Mutating an antibody Fv against a fructose-6-phosphate aldolase

The starting design was an antibody Fv modelled on a sequence from a Bacteroidota fructose-6-phosphate aldolase, possibly a single domain. All structures and binding effects here were computed, and none has been checked by experiment.

Target: MYILKTKGTAKIPDYIQIRDDNFVLVNHFKANVSKQTLEKFNYIKNVNEFTEMMNNLEYGVLKKIE

Starting design: VH: QVQLQESGPGLVKPSETLSLTCTVSGGSVSSRYTYWGWIRQPPGKGLEWIGSILSSGSTYYNPSLKSRVTISVDTSKNQFSLKMNSMTAADTAVYYCARQTLQQKTSGTLVMNLALHYWGQGTLVTVSS VL: QSALTQPPSVSGAPGQRVAISCTGSSALIGDIFYIHWYQQLPRTAPKLLIYGNNKRPSGVPDRFSGSQSGTSASLVITGLQPEDEADYFCQSYLLLSDQWVFGTGTKVTVL

The predicted pose of the binder on its target:
């Protein structure tokens, strides 16, 4: 799986993309998503660590997630 | 060095189907991090992306063309192909195949830039009755 | 209409500097993208000239340079040569829609 952050505007939030190992888009959600919503994703082992990673992501870069 | 060569008919009748093949040499159509694309250019005009395919079979199409375009890969022949239905005079163009790669930034990190750094020579397809 | 707009033509004398703009439409707001540039000599296939906004492939002279800010980009040719007379296209990948888009193209004329 890969994660990528897109840059928002004043009216459009930053988005997170989740892509599979073939770079096919699996999920797309706002970067300000709630921790309760993140807990529903089976590929997230620790929601607090995942949130910190999302906040520190460089825009436009695919990062592998385990 | 990777080389790309288009093959197929130069003349297609209106309403018929165009079939083009791109033969890859010096590399594999199954190469990781790689998209294989089709682009066309009407005479004297700009470039239009038609669609792209990953070696896994995942396809991406220009929405304006999607209803009549199919792109496929044949790994046994090291080729990928374009099929375009219902051709009209507006589809007269030079058709290019091209290779697109993701660039690795660091271990586990890729740059999503998808530049077209290998192009075929192009083949003119004329749609004429 | 293309999502990436370029001037139809620019010109310069040998040795001069020319610049080509590539301007993204408002539909590109909210995406992160890289701009690539292609040179197309008459009756030939396009050739990658600049990738990832500002990087040159091996064999491209350093008189070609690129820059990017927001949804806009620029290709600069310094020390203009007669062989630089060609069509130039910018290109980007749209992250939200998984589409490749080309700019409208610019003809460079060497006077």
């Amino acid at each position: 799986m890969y994660i990528l952050k897109t840059k928002g505007t004043a009216k459009i939030p930053d988005y997170i993309q989740i892509r599979d190992d073939n770079f096919v888009l699996v999920n797309h959600f706002k970067a300000n998503v709630s921790k309760q919503t993140l807990e529903k994703f089976n590929y997230i082992k620790n929601v607090n660590e995942f949130t910190e990673m999302m906040n520190n992501l460089e825009y436009g870069v695919l990062k592998k997630i385990e | 060095q990777v080389q790309l060569q288009e093959s197929g008919p130069g003349l297609v009748k209106p309403s018929e189907t165009l079939s083009l093949t791109c033969t890859v040499s010096g590399g594999s159509v199954s190469s990781r991090y790689t998209y294989w694309g089709w682009i066309r250019q009407p005479p004297g005009k700009g470039l239009e992306w038609i669609g792209s395919i990953l070696s896994s079979g995942s396809t991406y199409y220009n929405p304006s063309l999607k209803s009549r375009v199919t792109i496929s890969v044949d790994t046994s022949k090291n080729q990928f192909s374009l099929k375009m239905n219902s051709m009209t005079a507006a589809d007269t163009a030079v058709y290019y195949c091209a290779r697109q790669t993701l660039q690795q930034k660091t271990s586990g990190t890729l740059v999503m830039n998808l530049a077209l750094h290998y192009w075929g020579q192009g083949t003119l397809v004329t749609v004429s009755s | 209409q293309s999502a990436l707009t370029q001037p139809p033509s620019v010109s310069g004398a040998p040795g001069q500097r020319v610049a080509i703009s590539c301007t993204g439409s408002s539909a590109l707001i909210g995406d992160i993208f890289y701009i690539h540039w292609y040179q197309q000599l008459p009756r030939t296939a396009p050739k990658l000239l600049i990738y990832g906004n500002n990087k040159r492939p091996s064999g491209v002279p350093d008189r070609f340079s690129g820059s990017q800010s927001g949804t806009s980009a620029s290709l600069v040719i310094t020390g203009l040569q007669p062989e630089d007379e060609a069509d130039y296209f910018c290109q980007s990948y749209l992250l939200l829609s998984d589409q490749w888009v080309f700019g409208t193209g610019t003809k460079v004329t060497v006077l």

With each chain numbered sequentially, heavy-chain CDR-H3 lay along a target strand, pairing backbones through Gly108 with target Lys64 and through Leu110 with target Leu62. Heavy-chain Tyr33, Leu102 and Leu110 gathered around target Phe23, while light-chain CDR-L3 reached target Leu4, Thr6, Gln17 and Arg19. This design was the first reference, the running best on which each variant was built and against which it was judged.

Light-chain p.Gly30Trp with p.Ile32Leu left predicted affinity about the same. In CDR-L1, Gly30 had only grazed target Thr6 and Lys7, and the much larger tryptophan found no stable contact. Neither isoleucine nor leucine at position 32 engaged the target steadily.

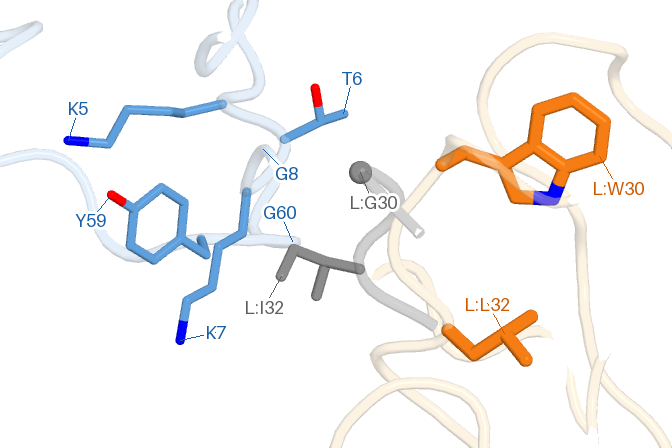
Light-chain p.Gly30Trp and p.Ile32Leu near target Thr6, Lys7 and Tyr59, with old side chains gray, new ones orange and target residues blue. The close-ups each come from a single predicted structure, whose polar contacts are dashed; the text counts only contacts that most of the models share.

Light-chain p.Leu95Val with p.Asp98Glu decreased predicted affinity. Leu95 had packed against target Leu4 and Thr6, its backbone hydrogen-bonding to Gln17 and Arg19, and Asp98 had formed a salt bridge with that arginine. The variant could not be placed confidently. A shorter hydrophobe or a longer acid may have fitted poorly, but their effects were inseparable.

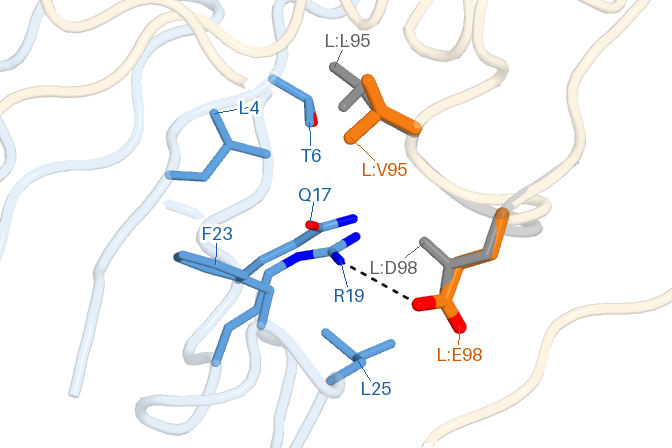
Light-chain p.Leu95Val and p.Asp98Glu beside target Leu4, Thr6, Gln17 and Arg19.

Heavy-chain p.Tyr33Thr with p.Lys105Thr made little difference to predicted affinity. Thr33 still packed on target Phe23, but Thr105 gave up the salt bridge to target Glu58. The backbone bond to target Lys64 also went, while heavy-chain Arg32 gained hydrogen bonds to target Tyr2 and Asp21, perhaps in compensation.

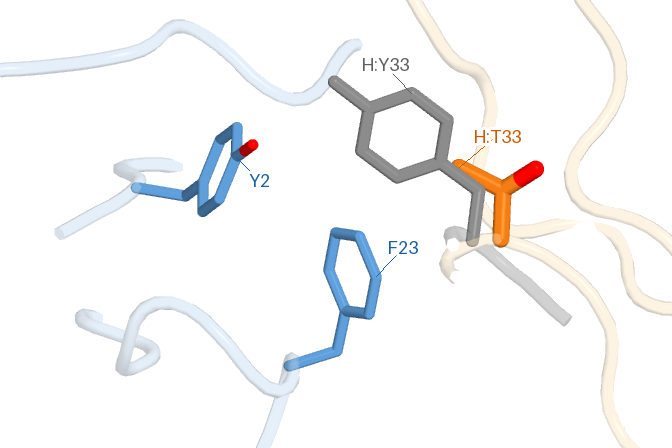
Heavy-chain p.Tyr33Thr with target Tyr2 and Phe23.

Predicted affinity fell with heavy-chain p.Ser56Arg and light-chain p.Asp98Ser, and no reliable pose emerged. Ser56 in CDR-H2 had just brushed target Asn22, and Asp98 had paired with target Arg19. Removing that negative charge was a plausible cause, though the bulky new arginine could also have interfered.

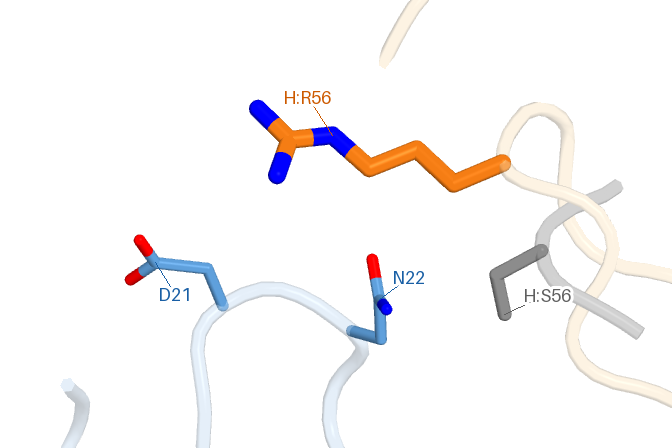
Heavy-chain p.Ser56Arg near target Asp21 and Asn22.

Light-chain p.Tyr34Ser had no clear effect on predicted affinity. The CDR-L1 tyrosine had made only glancing contact with target Gly60, and serine made no steady contact. In this setting the ring apparently contributed little.

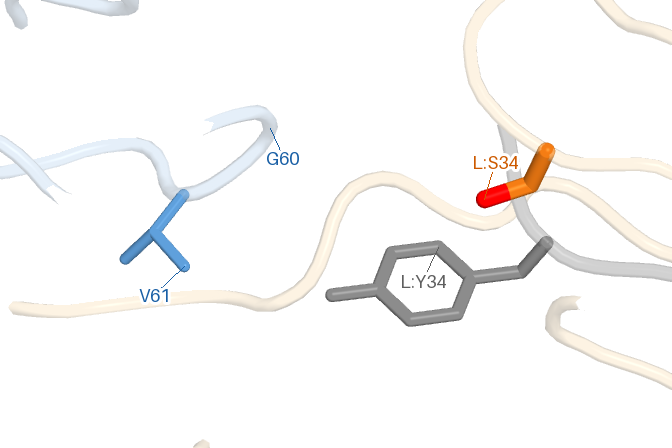
Light-chain p.Tyr34Ser near target Gly60 and Val61.

With heavy-chain p.Tyr33Arg, predicted affinity again held level. Arginine packed on target Phe23 as tyrosine and threonine had, suggesting that this CDR-H1 contact did not require an aromatic ring. Heavy-chain Thr109 also picked up packing against target Lys63.

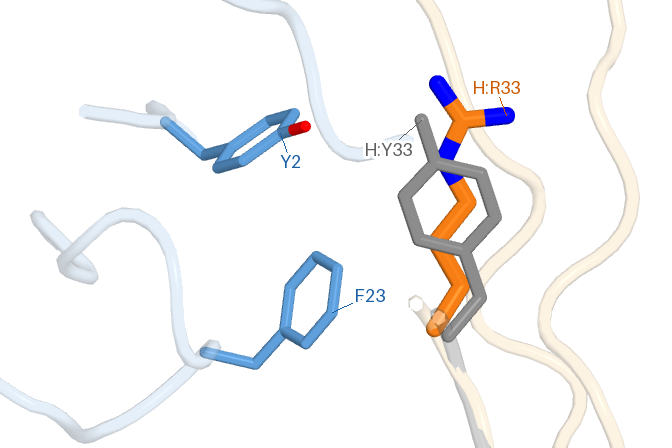
Heavy-chain p.Tyr33Arg with target Tyr2 and Phe23.

Light-chain p.Tyr93Gln with p.Leu95Tyr left predicted affinity similar. Gln93 lost a marginal contact with target Arg19, and Tyr95 packed on target Gln17 in place of the leucine's contacts. The pose shifted: heavy-chain Leu110 left target Tyr2 and Phe23, while heavy-chain Tyr33 took up packing and hydrogen bonding with Tyr2. The binder seemed to have traded one arrangement for a comparable one.

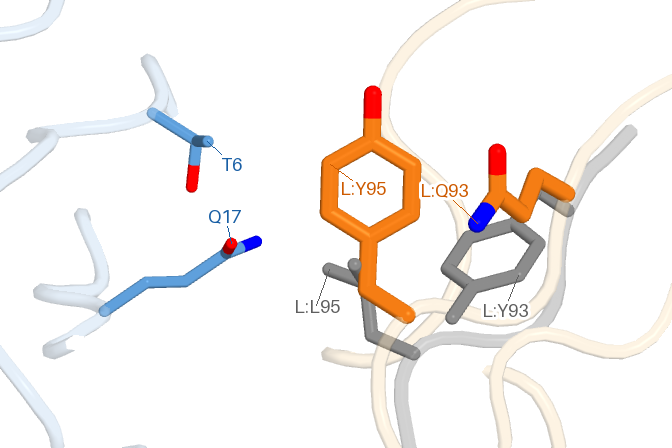
Light-chain p.Leu95Tyr and p.Tyr93Gln with target Thr6 and Gln17, the old binder superposed on the new pose.

Heavy-chain p.Gly108Asp with p.Val111Ile increased predicted affinity greatly. Asp108 kept the backbone bond to target Lys64 and added a salt bridge to Lys63, on which heavy-chain Thr109 now packed. Position 111 had no steady target contact before or after. An acid beside the lysines was the likeliest explanation, although the isoleucine could have helped shape the loop. This variant became the reference.

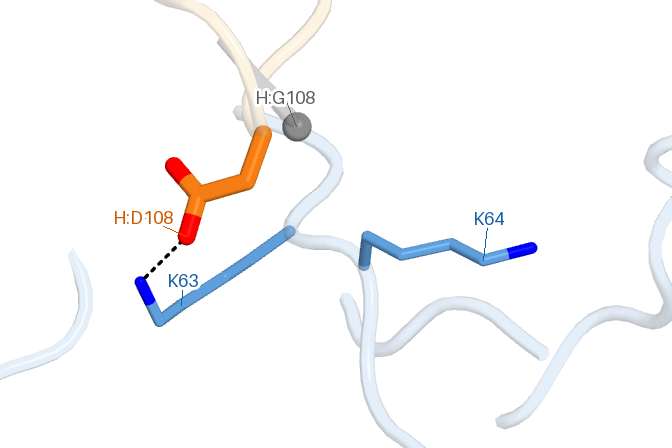
Heavy-chain p.Gly108Asp beside target Lys63 and Lys64.

Heavy-chain p.Asp108Glu with p.Met112Trp produced no real change in predicted affinity. Glutamate preserved both the salt bridge and the backbone bond. Methionine had been packing on target Arg19 and Leu62, and tryptophan reached Leu4 as well, but heavy-chain Leu110 lost its packing on Leu62. The larger ring may simply have redistributed the contact.

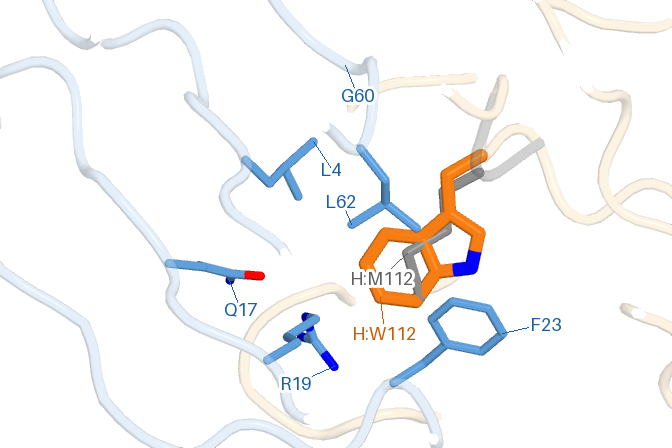
Heavy-chain p.Met112Trp among target Leu4, Arg19 and Leu62.

Predicted affinity rose with light-chain p.Ile29Phe and p.Phe33Glu. Phe29 packed on target Thr9 as isoleucine had, while Glu33 lay against target Tyr59 and Gly60 instead of Thr6 and Gly60. Light-chain Tyr34 settled onto target Gly60, and heavy-chain Met112 gained a backbone bond to it. Closer seating against this target loop may explain the gain, which could not be assigned to either mutation alone. Both entered the reference.

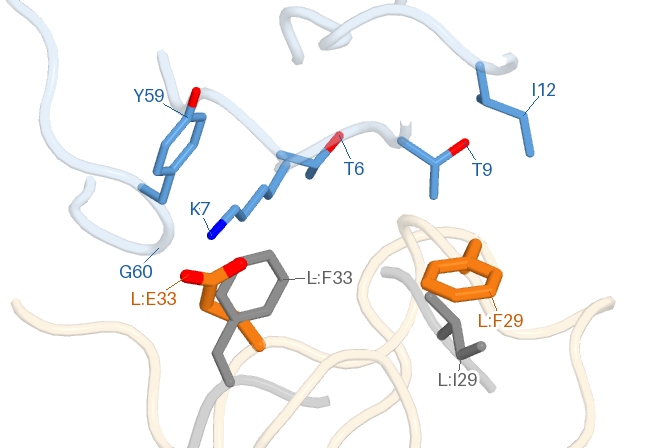
Light-chain p.Phe33Glu and p.Ile29Phe near target Thr6, Thr9, Tyr59 and Gly60.

Heavy-chain p.Leu102Gly with light-chain p.Leu95Lys decreased predicted affinity sharply, leaving no trustworthy pose. Glycine removed a side chain that had packed on target Phe23 and probably made CDR-H3 more flexible. Lysine replaced the leucine at target Leu4 and Thr6 with a positive charge near Arg19. Either change could have been responsible.

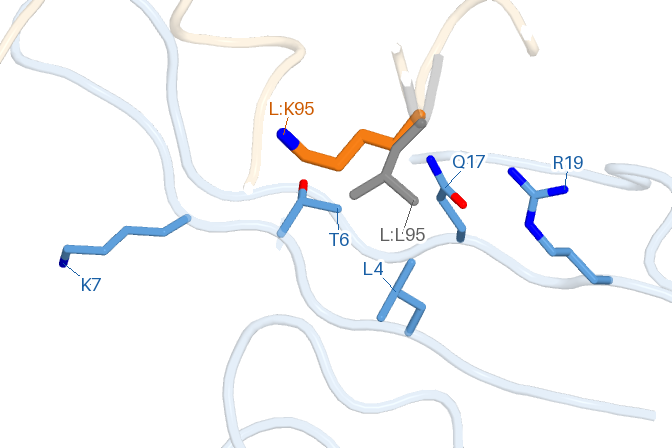
Light-chain p.Leu95Lys near target Leu4, Thr6 and Arg19.

Light-chain p.Tyr34Phe lowered predicted affinity. In the current reference, Tyr34 hydrogen-bonded to the backbone of target Tyr59 and packed on Gly60. Phenylalanine, lacking the hydroxyl, held neither contact, and light-chain Phe29 lost target Thr9. Since serine had been tolerated earlier, the tyrosine seemed to matter only once the neighboring mutations had brought it into contact.

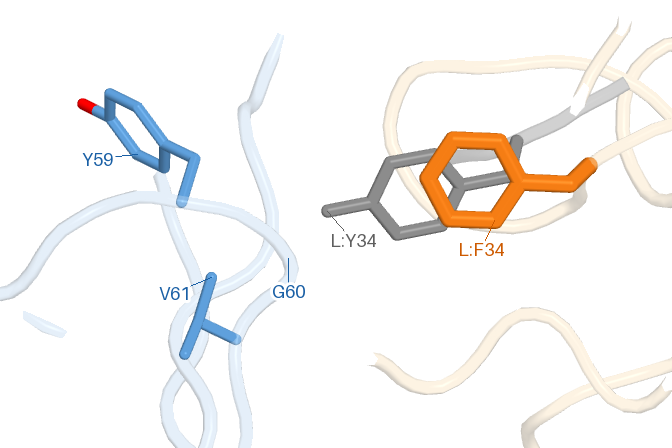
Light-chain p.Tyr34Phe with target Tyr59, Gly60 and Val61.

Heavy-chain p.Leu110Asn with light-chain p.Tyr34Arg caused a large decrease in predicted affinity, and the complex could not be modelled with confidence. Leu110 had sat among target Tyr2, Phe23 and Leu62, a hydrophobic patch likely to suit polar asparagine poorly. The tyrosine at target Tyr59 and Gly60 was removed too, so both losses may have counted.

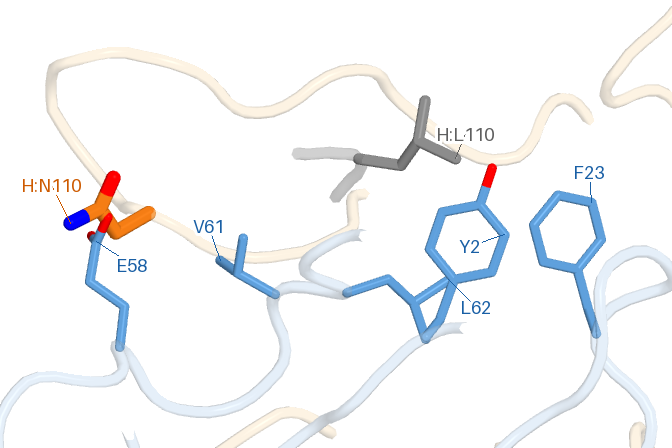
Heavy-chain p.Leu110Asn with target Tyr2, Phe23 and Leu62, the variant superposed on the earlier design's pose.

Heavy-chain p.Leu54His increased predicted affinity. Histidine packed on target Asn22 and Phe23 just as leucine had, and its flat, polar ring may better suit an amide next to an aromatic. Heavy-chain Arg32 gained hydrogen bonds to target Tyr2 and the Asp21 backbone, despite approaching the like-charged Lys64. Those bonds had also appeared in an earlier variant without benefit, so they were at most a partial explanation. His54 was carried into the reference.

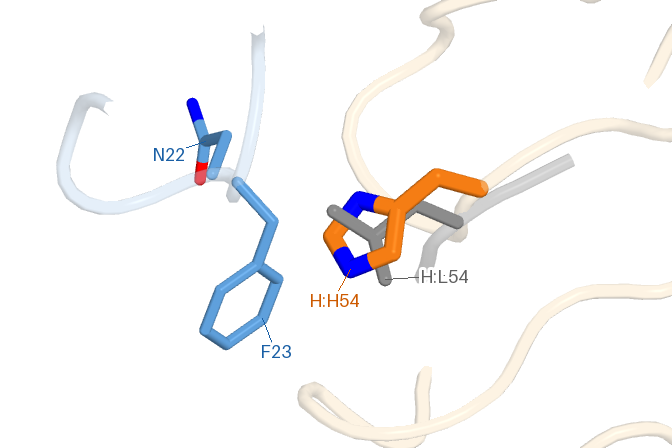
Heavy-chain p.Leu54His beside target Asn22 and Phe23.

Predicted affinity dropped with heavy-chain p.Thr109Tyr. Tyrosine packed on target Val61 and Lys63 like threonine, but the salt bridge from heavy-chain Asp108 to Lys63 disappeared. The larger ring may have crowded the lysine away from its partner.

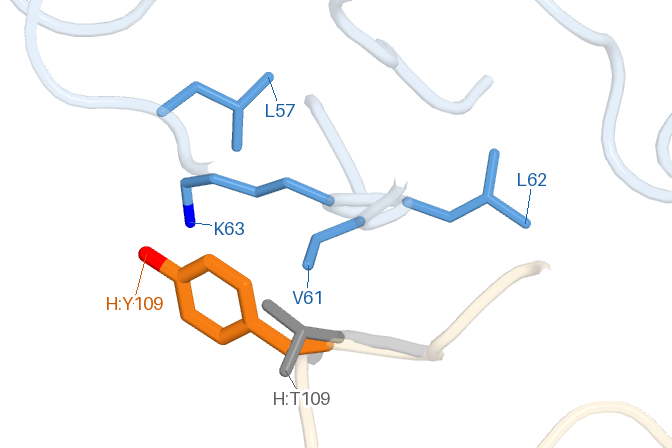
Heavy-chain p.Thr109Tyr near target Val61, Leu62 and Lys63.

Light-chain p.Gly30Ala left predicted affinity essentially unchanged. Glycine had skimmed target Thr6, Lys7 and Thr9, whereas alanine packed on Ile12, and light-chain Leu96 reached target His28. These additions at the edge apparently counted for little, and the mutation was not kept.

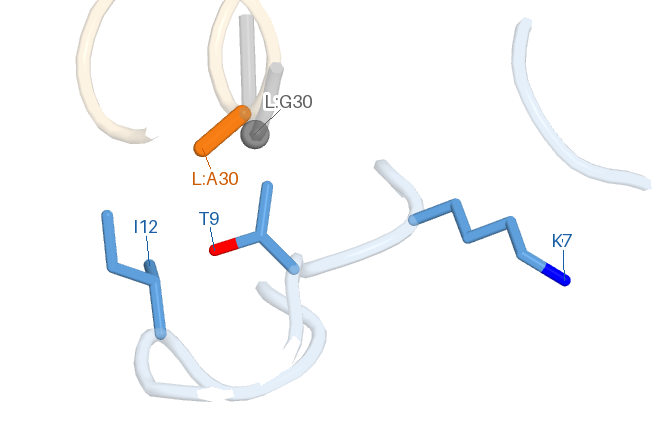
Light-chain p.Gly30Ala near target Lys7, Thr9 and Ile12.

The best design overall was the p.Leu54His variant, which also carried heavy-chain p.Gly108Asp and p.Val111Ile and light-chain p.Ile29Phe and p.Phe33Glu. Its predicted affinity was far above that of the start, and its interface was modelled with moderate confidence.

Final design: VH: QVQLQESGPGLVKPSETLSLTCTVSGGSVSSRYTYWGWIRQPPGKGLEWIGSIHSSGSTYYNPSLKSRVTISVDTSKNQFSLKMNSMTAADTAVYYCARQTLQQKTSDTLIMNLALHYWGQGTLVTVSS VL: QSALTQPPSVSGAPGQRVAISCTGSSALFGDIEYIHWYQQLPRTAPKLLIYGNNKRPSGVPDRFSGSQSGTSASLVITGLQPEDEADYFCQSYLLLSDQWVFGTGTKVTVL

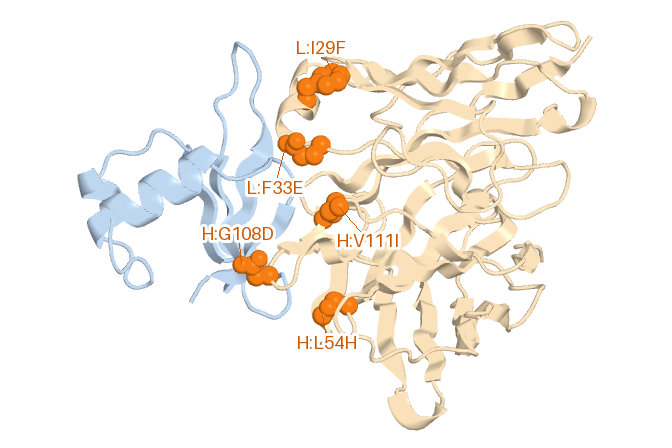
The whole final complex, target pale blue and binder pale orange, with side chains that differ from the start as orange spheres.

For this target, the predictions favored a CDR-H3 paired with the backbone of target Gly60, Leu62 and Lys64. They favored hydrophobic side chains at heavy-chain positions 102, 110 and 112, covering target Tyr2, Leu4, Phe23 and Leu62, and an acid at position 108 facing target Lys63, with a compact threonine at 109. Heavy-chain histidine at 54 suited target Asn22 and Phe23. On the light chain, the preferred set was Phe29 and Glu33 together, Tyr34 against target Tyr59 and Gly60, Leu95 at target Leu4 and Thr6, and Asp98 at target Arg19. Heavy-chain position 33 and light-chain position 30 were permissive.

The predictions argued against a bulky ring at heavy-chain position 109 and against removing the light-chain Tyr34 hydroxyl once it was engaged. They also disfavored glycine at heavy-chain 102, asparagine at heavy-chain 110, valine or lysine at light-chain 95 and replacement of light-chain Asp98, though each of these was seen only alongside another mutation.